The target was a CBS domain-containing protein: MEDVFVARLMSTTLHTVTPDTLVEDAAQLILDNNISSVIVVDEDNRLEGILTTTDFVDIVAKSQPKAQTTVERYMTTDVITAGAQDSILSVAESMTEHGFHHMPVVDEEEGVIGMIATSDLAAYLSQTGQLARS

The starting binder was a nanobody, numbered sequentially along its chain: EVQLLESGGGEVQPGGSLRLSCAASGSTIRNYFMSWYRQAPGKQREWVSTILTESYIEYAESVKGRFTISRDNAKNTLYLQMSSLRAEDTAVYYCARIENYPGPDGGGADYWGQGTLVTVKP

The two are predicted to dock like this:
């Protein structure tokens, strides 16, 4: 009946880096904050890409993961994003269709403002099971 | 250290207006949910309004059409313009920075101001 918006469930505690950030510094950020991805933004907080722990497997596998290589060389640039007022149903459909688990949330004026993940959707459904009964 | 400092409270007649300010220091308010809460004597604290961006603003039903939340990222300051004030708006008003999503009684907030008193004369 009523839509639940992305803004209600998204995380606003963001961990961002720039394209010029060294991959070792991005890895340290991931380790220090116990997270699985970092969002790559430019100086105006515009989304450039996403780098995940899985990308570090690729970095290591290519035998040249060096302090001198940067996030932009390994980041994913074809990132599907959400808006704060998108319904969580449309987000769930997009994640299922494309097989990913995280979507950066972007605002036209402010740039990247959040991240929504499948775990956020699952937590919501678990908490509202009594409201969804009918 | 993050600090939030409310100001602008005072006494006002019914139907009057006040503008509350919340100056933040020690952290930017940009890209955080920023909220106003209020607590009347003997009552639970209740959510009033929240802003995330110019495009994402929410109000409690009891204040819709009368209160306007805004912020100035350059001044790191949150505002609440209150109009058509009623006796039931009498409360201490609190500014809060929200870590996740604002809860109805203050859940989700990681920093609070000390509050500013608004009294609407009966």
């Amino acid at each position: 009946m009523e839509d639940v918006f992305v803004a209600r469930l998204m995380s606003t505690t963001l961990h961002t880096v720039t394209p010029d950030t060294l991959v070792e510094d991005a890895a340290q950020l991931i380790l220090d904050n116990n997270i699985s991805s970092v969002i790559v933004v430019d100086e105006d907080n515009r989304l450039e890409g996403i780098l995940t722990t899985t990308d570090f497997v690729d970095i290591v596998a290519k035998s040249q993961p060096k302090a001198q290589t940067t996030v932009e060389r390994y980041m994913t640039t074809d990132v599907i994003t959400a808006g704060a007022q998108d319904s969580i149903l449309s987000v769930a459909e997009s994640m299922t269709e494309h097989g990913f688990h995280h979507m950066p949330v972007v605002d036209e004026e402010e740039g990247v403002i959040g991240m929504i993940a499948t775990s956020d959707l699952a937590a919501y459904l678990s908490q509202t099971g009594q409201l969804a009964r009918s | 250290e993050v600090q939030l400092l409310e100001s602008g409270g005072g006494e006002v007649q019914p139907g009057g207006s006040l503008r509350l300010s919340c100056a933040a220091s020690g952290s930017t308010i940009r890209n955080y949910f920023m909220s106003w809460y209020r607590q009347a004597p003997g009552k639970q604290r209740e959510w009033v309004s929240t802003i995330l961006t110019e495009s994402y603003i929410e109000y409690a039903e009891s204040v819709k059409g009368r209160f306007t939340i805004s912020r100035d990222n350059a001044k790191n300051t949150l505002y609440l313009q209150m109009s058509s004030l009623r006796a039931e708006d009498t409360a201490v008003y609190y500014c809060a920075r929200i870590e996740n999503y604002p809860g109805p009684d203050g859940g989700g907030a990681d920093y609070w101001g000390q509050g500013t008193l608004v009294t609407v004369k009966p």

All structures and effects on binding were computed rather than measured, and may be mistaken.

The first variant carried Y56T in CDR2 of the binder, where the tyrosine had packed against target A7, A84 and Q85. Predicted affinity fell relative to the starting design, which remained the baseline. The variant could not be placed reliably on the target, but a short, branched threonine probably could not cover the surface spanned by the ring.

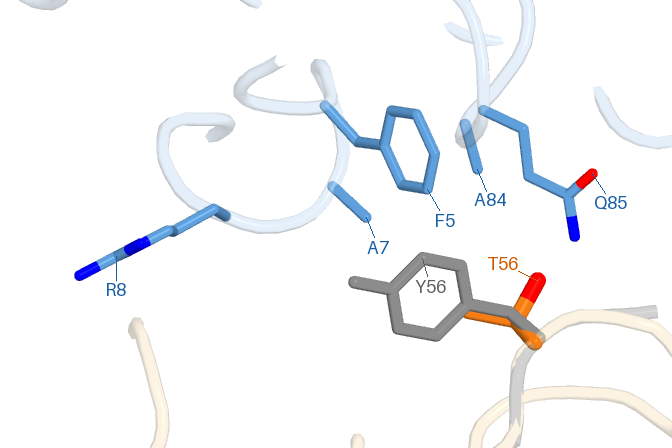
Y56T, overlaid on the earlier design's pose, is shown with target F5, A7, R8, A84 and Q85 (old side chain gray, new one orange, target residues blue). Throughout, dashed lines are the polar contacts of just the one model drawn; only those that persist from model to model count as bonds in the text.

N100Q lengthened a CDR3 side chain that had no consistent contact with the target. Computed binding was essentially unchanged, and the baseline was kept. The variant's binding geometry was uncertain, so there was no evidence that the longer amide had found a partner.

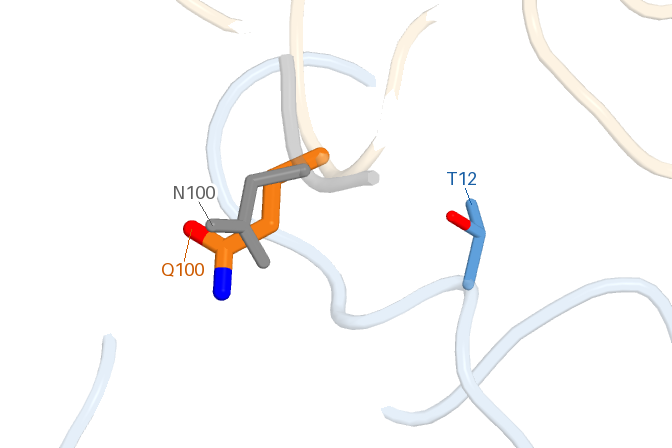
N100Q is shown with target T12.

In CDR1, Y32K replaced a tyrosine that made no stable target contact. Predicted affinity rose, and the variant became the baseline. K32 formed a hydrogen bond to the backbone of target T12, while binder N31 gained packing against target E110 and I113, and binder Y56 against target F5. The flexible lysine probably reached a backbone carbonyl that the rigid ring could not, which may have helped seat the neighbouring residues.

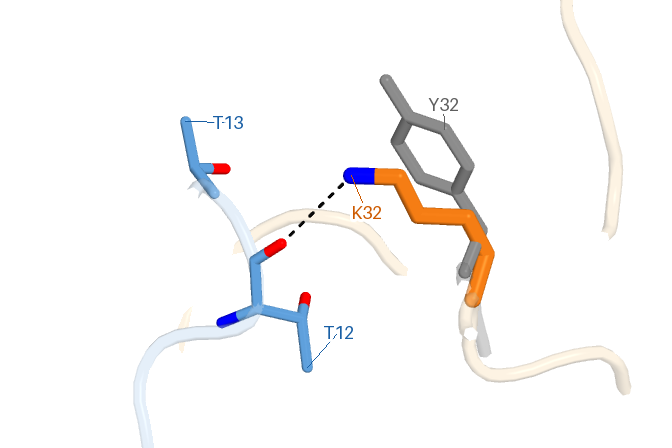
Y32K is shown with target T12 and T13.

N31G removed the adjacent CDR1 side chain, which now rested on target E110 and I113. The change was predicted to impair binding and was dropped. No dependable model of the complex emerged. Glycine presumably gave up the packing and may also have made the loop more mobile.

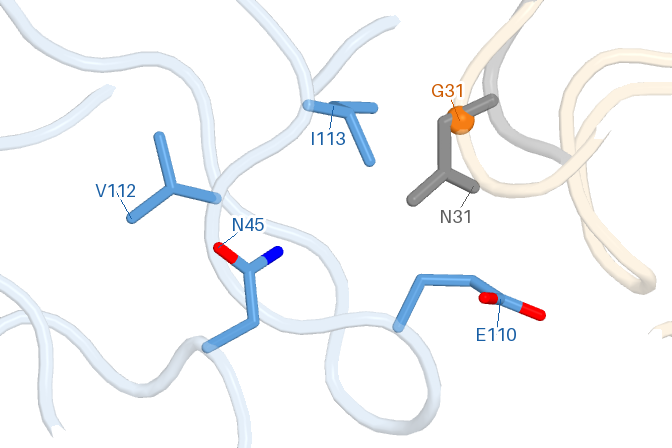
N31G is shown with target N45, E110, V112 and I113.

T53V/S55Q altered two CDR2 positions. Binder T53 had hydrogen-bonded to target D107 and packed against D107, E110 and I113, while the backbone of binder S55 had bonded to target Q85. Computed binding went up, and both changes entered the baseline. V53 kept the packing without the hydrogen bond, and Q55 kept the backbone bond. Valine is close to threonine in shape and may have better suited the nonpolar target I113, but neither change was tested alone, so the gain could not be assigned.

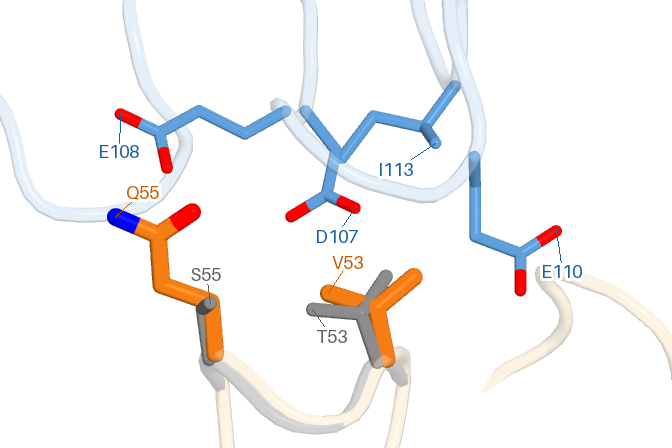
T53V/S55Q is shown with target D107, E108, E110 and I113.

V53W put tryptophan in place of the valine lying against target D107, E110 and I113. Predicted affinity decreased sharply, and valine was retained. The variant had no well-defined position on the target. A site that accommodated threonine and valine probably lacked room for an indole ring.

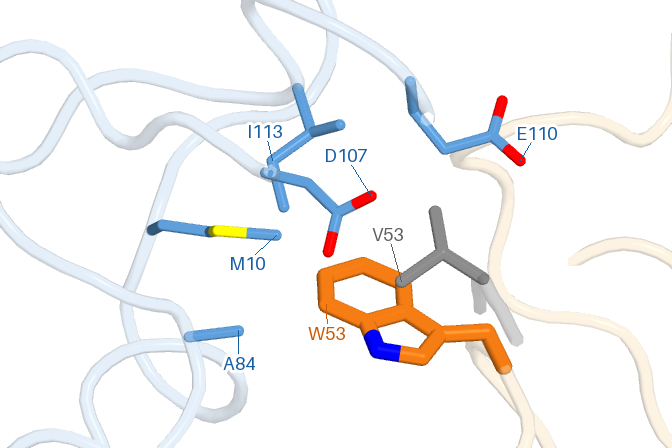
V53W is shown with target M10, A84, D107, E110 and I113.

E58Q neutralized the CDR2 glutamate that formed a salt bridge with target R8 in the baseline. It was predicted to be severely damaging and was not kept. The complex could not be modelled with confidence. Because glutamine nearly preserves the size and shape of glutamate, the likeliest cause was the missing negative charge opposite the arginine.

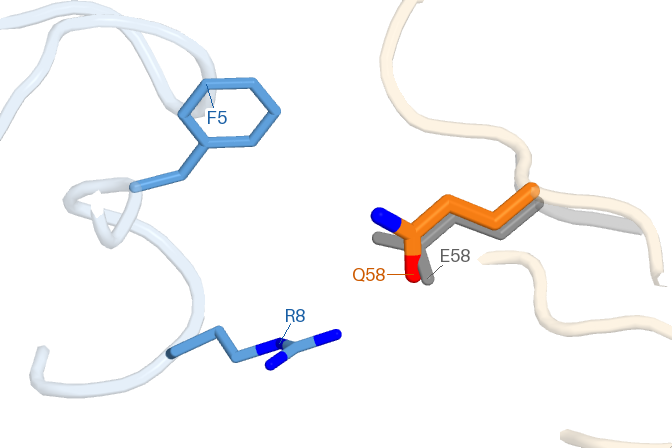
E58Q is shown with target F5 and R8.

E54P changed a CDR2 residue with no persistent target contact. Computed binding went down, leaving the baseline as it was. Proline made no lasting contact either, and a salt bridge between binder R71 and target E110 disappeared. Proline restricts the backbone, so it may have disturbed the loop that presents binder V53 and Y56.

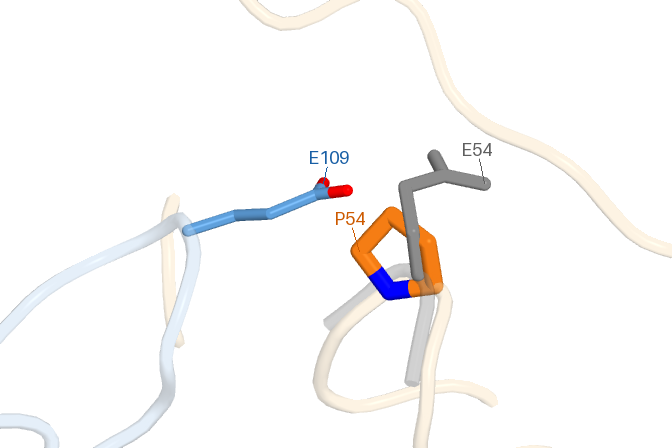
E54P is shown with target E109.

K32Y/E99Y restored tyrosine in place of the lysine bonded to the backbone of target T12, and replaced a CDR3 glutamate that only grazed the same threonine. Predicted affinity fell steeply, and neither change was adopted. No reliable binding arrangement was found. Reversing Y32K probably accounted for some of the loss, and a second ring nearby may have added crowding, although E99Y was not examined separately.

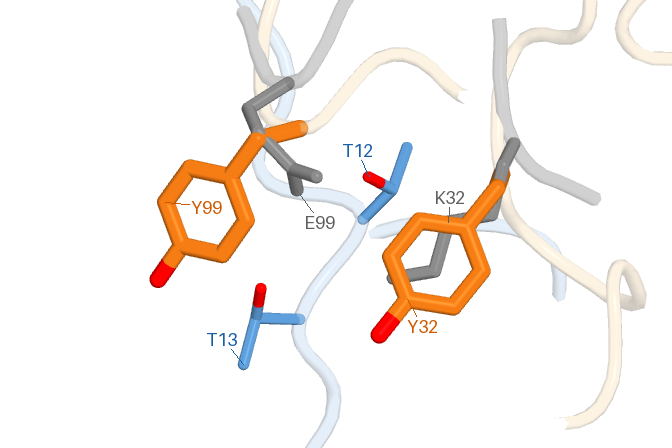
K32Y/E99Y is shown with target T12 and T13.

Y56L exchanged the CDR2 tyrosine, by then packed against target F5, A7, A84 and Q85, for an aliphatic side chain. This was predicted to impair binding greatly, so tyrosine stayed. The variant's placement was uncertain. Together with Y56T, the result suggested that this patch needed the broad, flat tyrosine side chain, for which neither a small hydroxyl-bearing residue nor hydrophobicity alone could substitute.

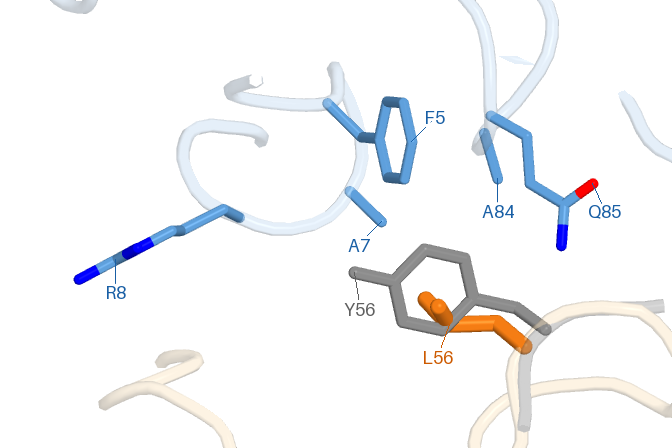
Y56L is shown with target F5, A7, R8, A84 and Q85.

E99N/P104E changed two CDR3 residues that lightly touched target T12 and R8, respectively. Predicted affinity decreased, and the pair was discarded. N99 only brushed target T12 and T13, E104 had no regular partner, and the bridge from binder R71 to target E110 was lost. Placing an acid near target R8 thus produced no new salt bridge. Removing the proline may have loosened the loop, but the two effects could not be separated.

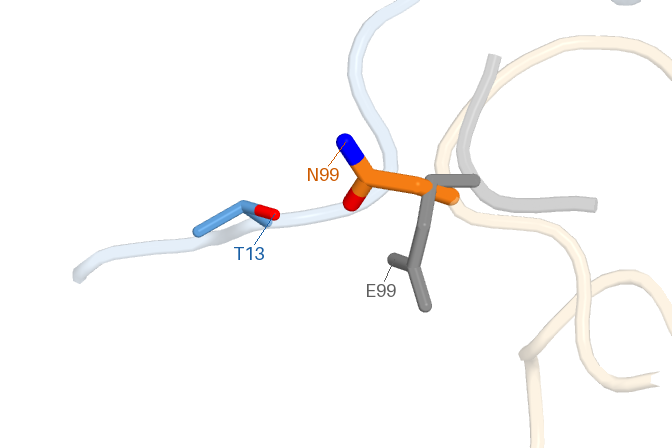
E99N is shown with target T13.

R30Y replaced the CDR1 arginine that formed a salt bridge with target E110. Computed binding went down, and arginine was kept. Y30 packed against target E110 and hydrogen-bonded to target N45 and the backbone of E110 and V112. Binder N31 lost its packing on target E110 but bonded to the backbone of target T12 and I113, and binder N73 bonded to target E110. These neutral hydrogen bonds apparently did not make up for the lost charge pair in an acidic region of the target.

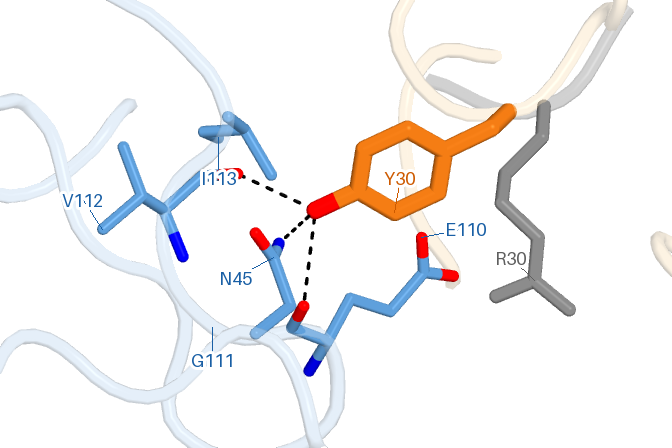
R30Y is shown with target N45, E110, G111, V112 and I113.

I98S introduced a small polar residue at a CDR3 position where isoleucine had no sustained target contact. Predicted affinity increased, making this variant the baseline. Serine did not engage the target either, but the neighbouring binder E99 gained a hydrogen bond to target T13. The benefit was probably indirect, with the smaller side chain letting CDR3 settle against this target loop.

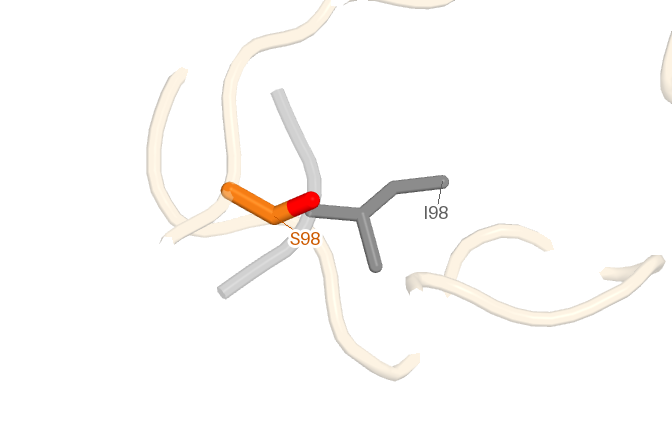
I98S is shown with no target residue close enough to be drawn.

Y101L replaced the CDR3 tyrosine that lay against target R8. The change was predicted to be highly damaging and was not carried forward. Leucine still packed against the arginine, but binder E58 lost its salt bridge to it, and binder Y56 lost contact with target F5. The aromatic ring may have held target R8 in position for the bridge, so that its removal affected CDR2 as well.

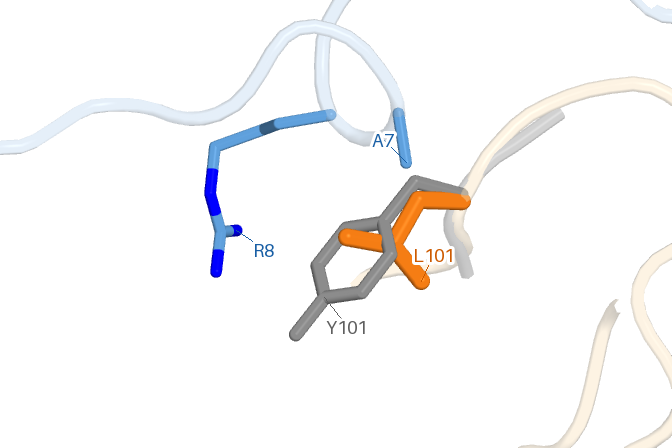
Y101L is shown with target A7 and R8.

N100R changed the CDR3 asparagine, which at this stage made only glancing contact with target M10, S11 and T12. It was predicted to improve binding and joined the baseline. R100 formed a salt bridge with target D120, hydrogen-bonded to the backbone of target L9 and packed against target S11, although binder R71 lost its bridge to target E110. Arginine's reach and positive charge probably supplied what glutamine had lacked in the earlier background.

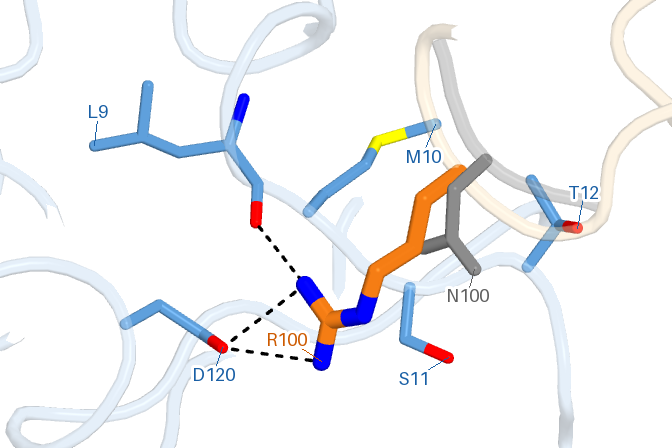
N100R is shown with target L9, M10, S11, T12 and D120.

N31A shortened the CDR1 side chain that contacted target E110 and I113. It was predicted to be tolerated, with no clear gain, and the baseline stood. Alanine still touched target I113, while binder R30 gained a hydrogen bond to the backbone of target E110 and binder N73 also bonded to that glutamate. Compared with N31G, this suggested that the amide was dispensable as long as a methyl group remained to pack or to restrain the loop.

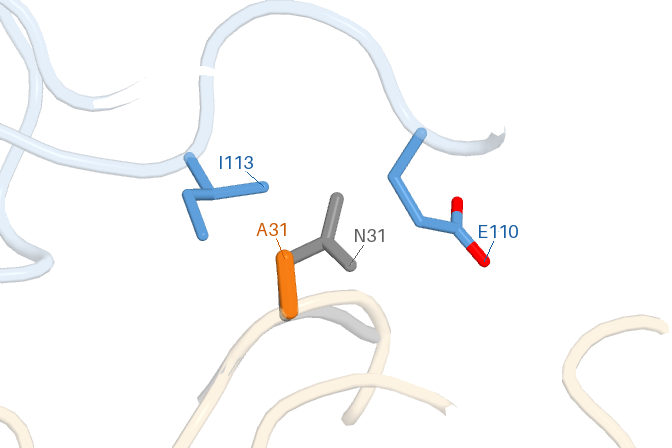
N31A is shown with target E110 and I113.

E99H replaced the CDR3 glutamate, which bonded to target T12 through its backbone and to target T13 through its side chain. Predicted affinity stayed about level, and the change was not adopted. Histidine preserved the backbone bonds but lost the bond to target T13, while binder R71 regained its bridge to target E110. The position probably contributed mainly through its backbone, although the loss and gain may also have offset each other.

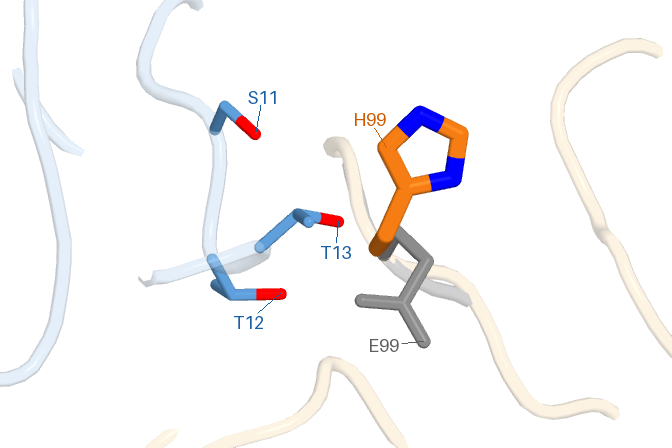
E99H is shown with target S11, T12 and T13.

The best design overall carried Y32K/T53V/S55Q/I98S/N100R. Its predicted affinity was far higher than that of the starting nanobody, and its interface was modelled with confidence. Its sequence was: EVQLLESGGGEVQPGGSLRLSCAASGSTIRNKFMSWYRQAPGKQREWVSTILVEQYIEYAESVKGRFTISRDNAKNTLYLQMSSLRAEDTAVYYCARSERYPGPDGGGADYWGQGTLVTVKP

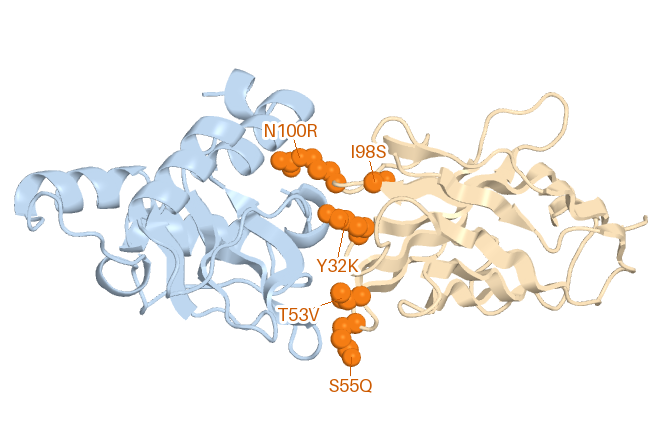
The final complex is shown with the target in pale blue, the binder in pale orange and the side chains that differ from the start as orange spheres.

Taken together, the predictions favored a binder that held target R8 with an acid at position 58 and an aromatic ring at 101, and covered target F5, A7, A84 and Q85 with tyrosine at 56. They also favored long basic side chains: arginine at 30 for target E110, arginine at 100 for target D120, and lysine at 32 for the backbone of target T12. Compact residues suited binder positions 31 and 53 beside target I113, and serine at 98 appeared to support the hydrogen bonds from position 99. Binder F33 and L52 added packing against target A7, M10 and T12 but were not varied. The predictions disfavored bulk at binder position 53, loss of the rings at 56 or 101, loss of charge at 30 or 58, glycine at 31 and proline at 54.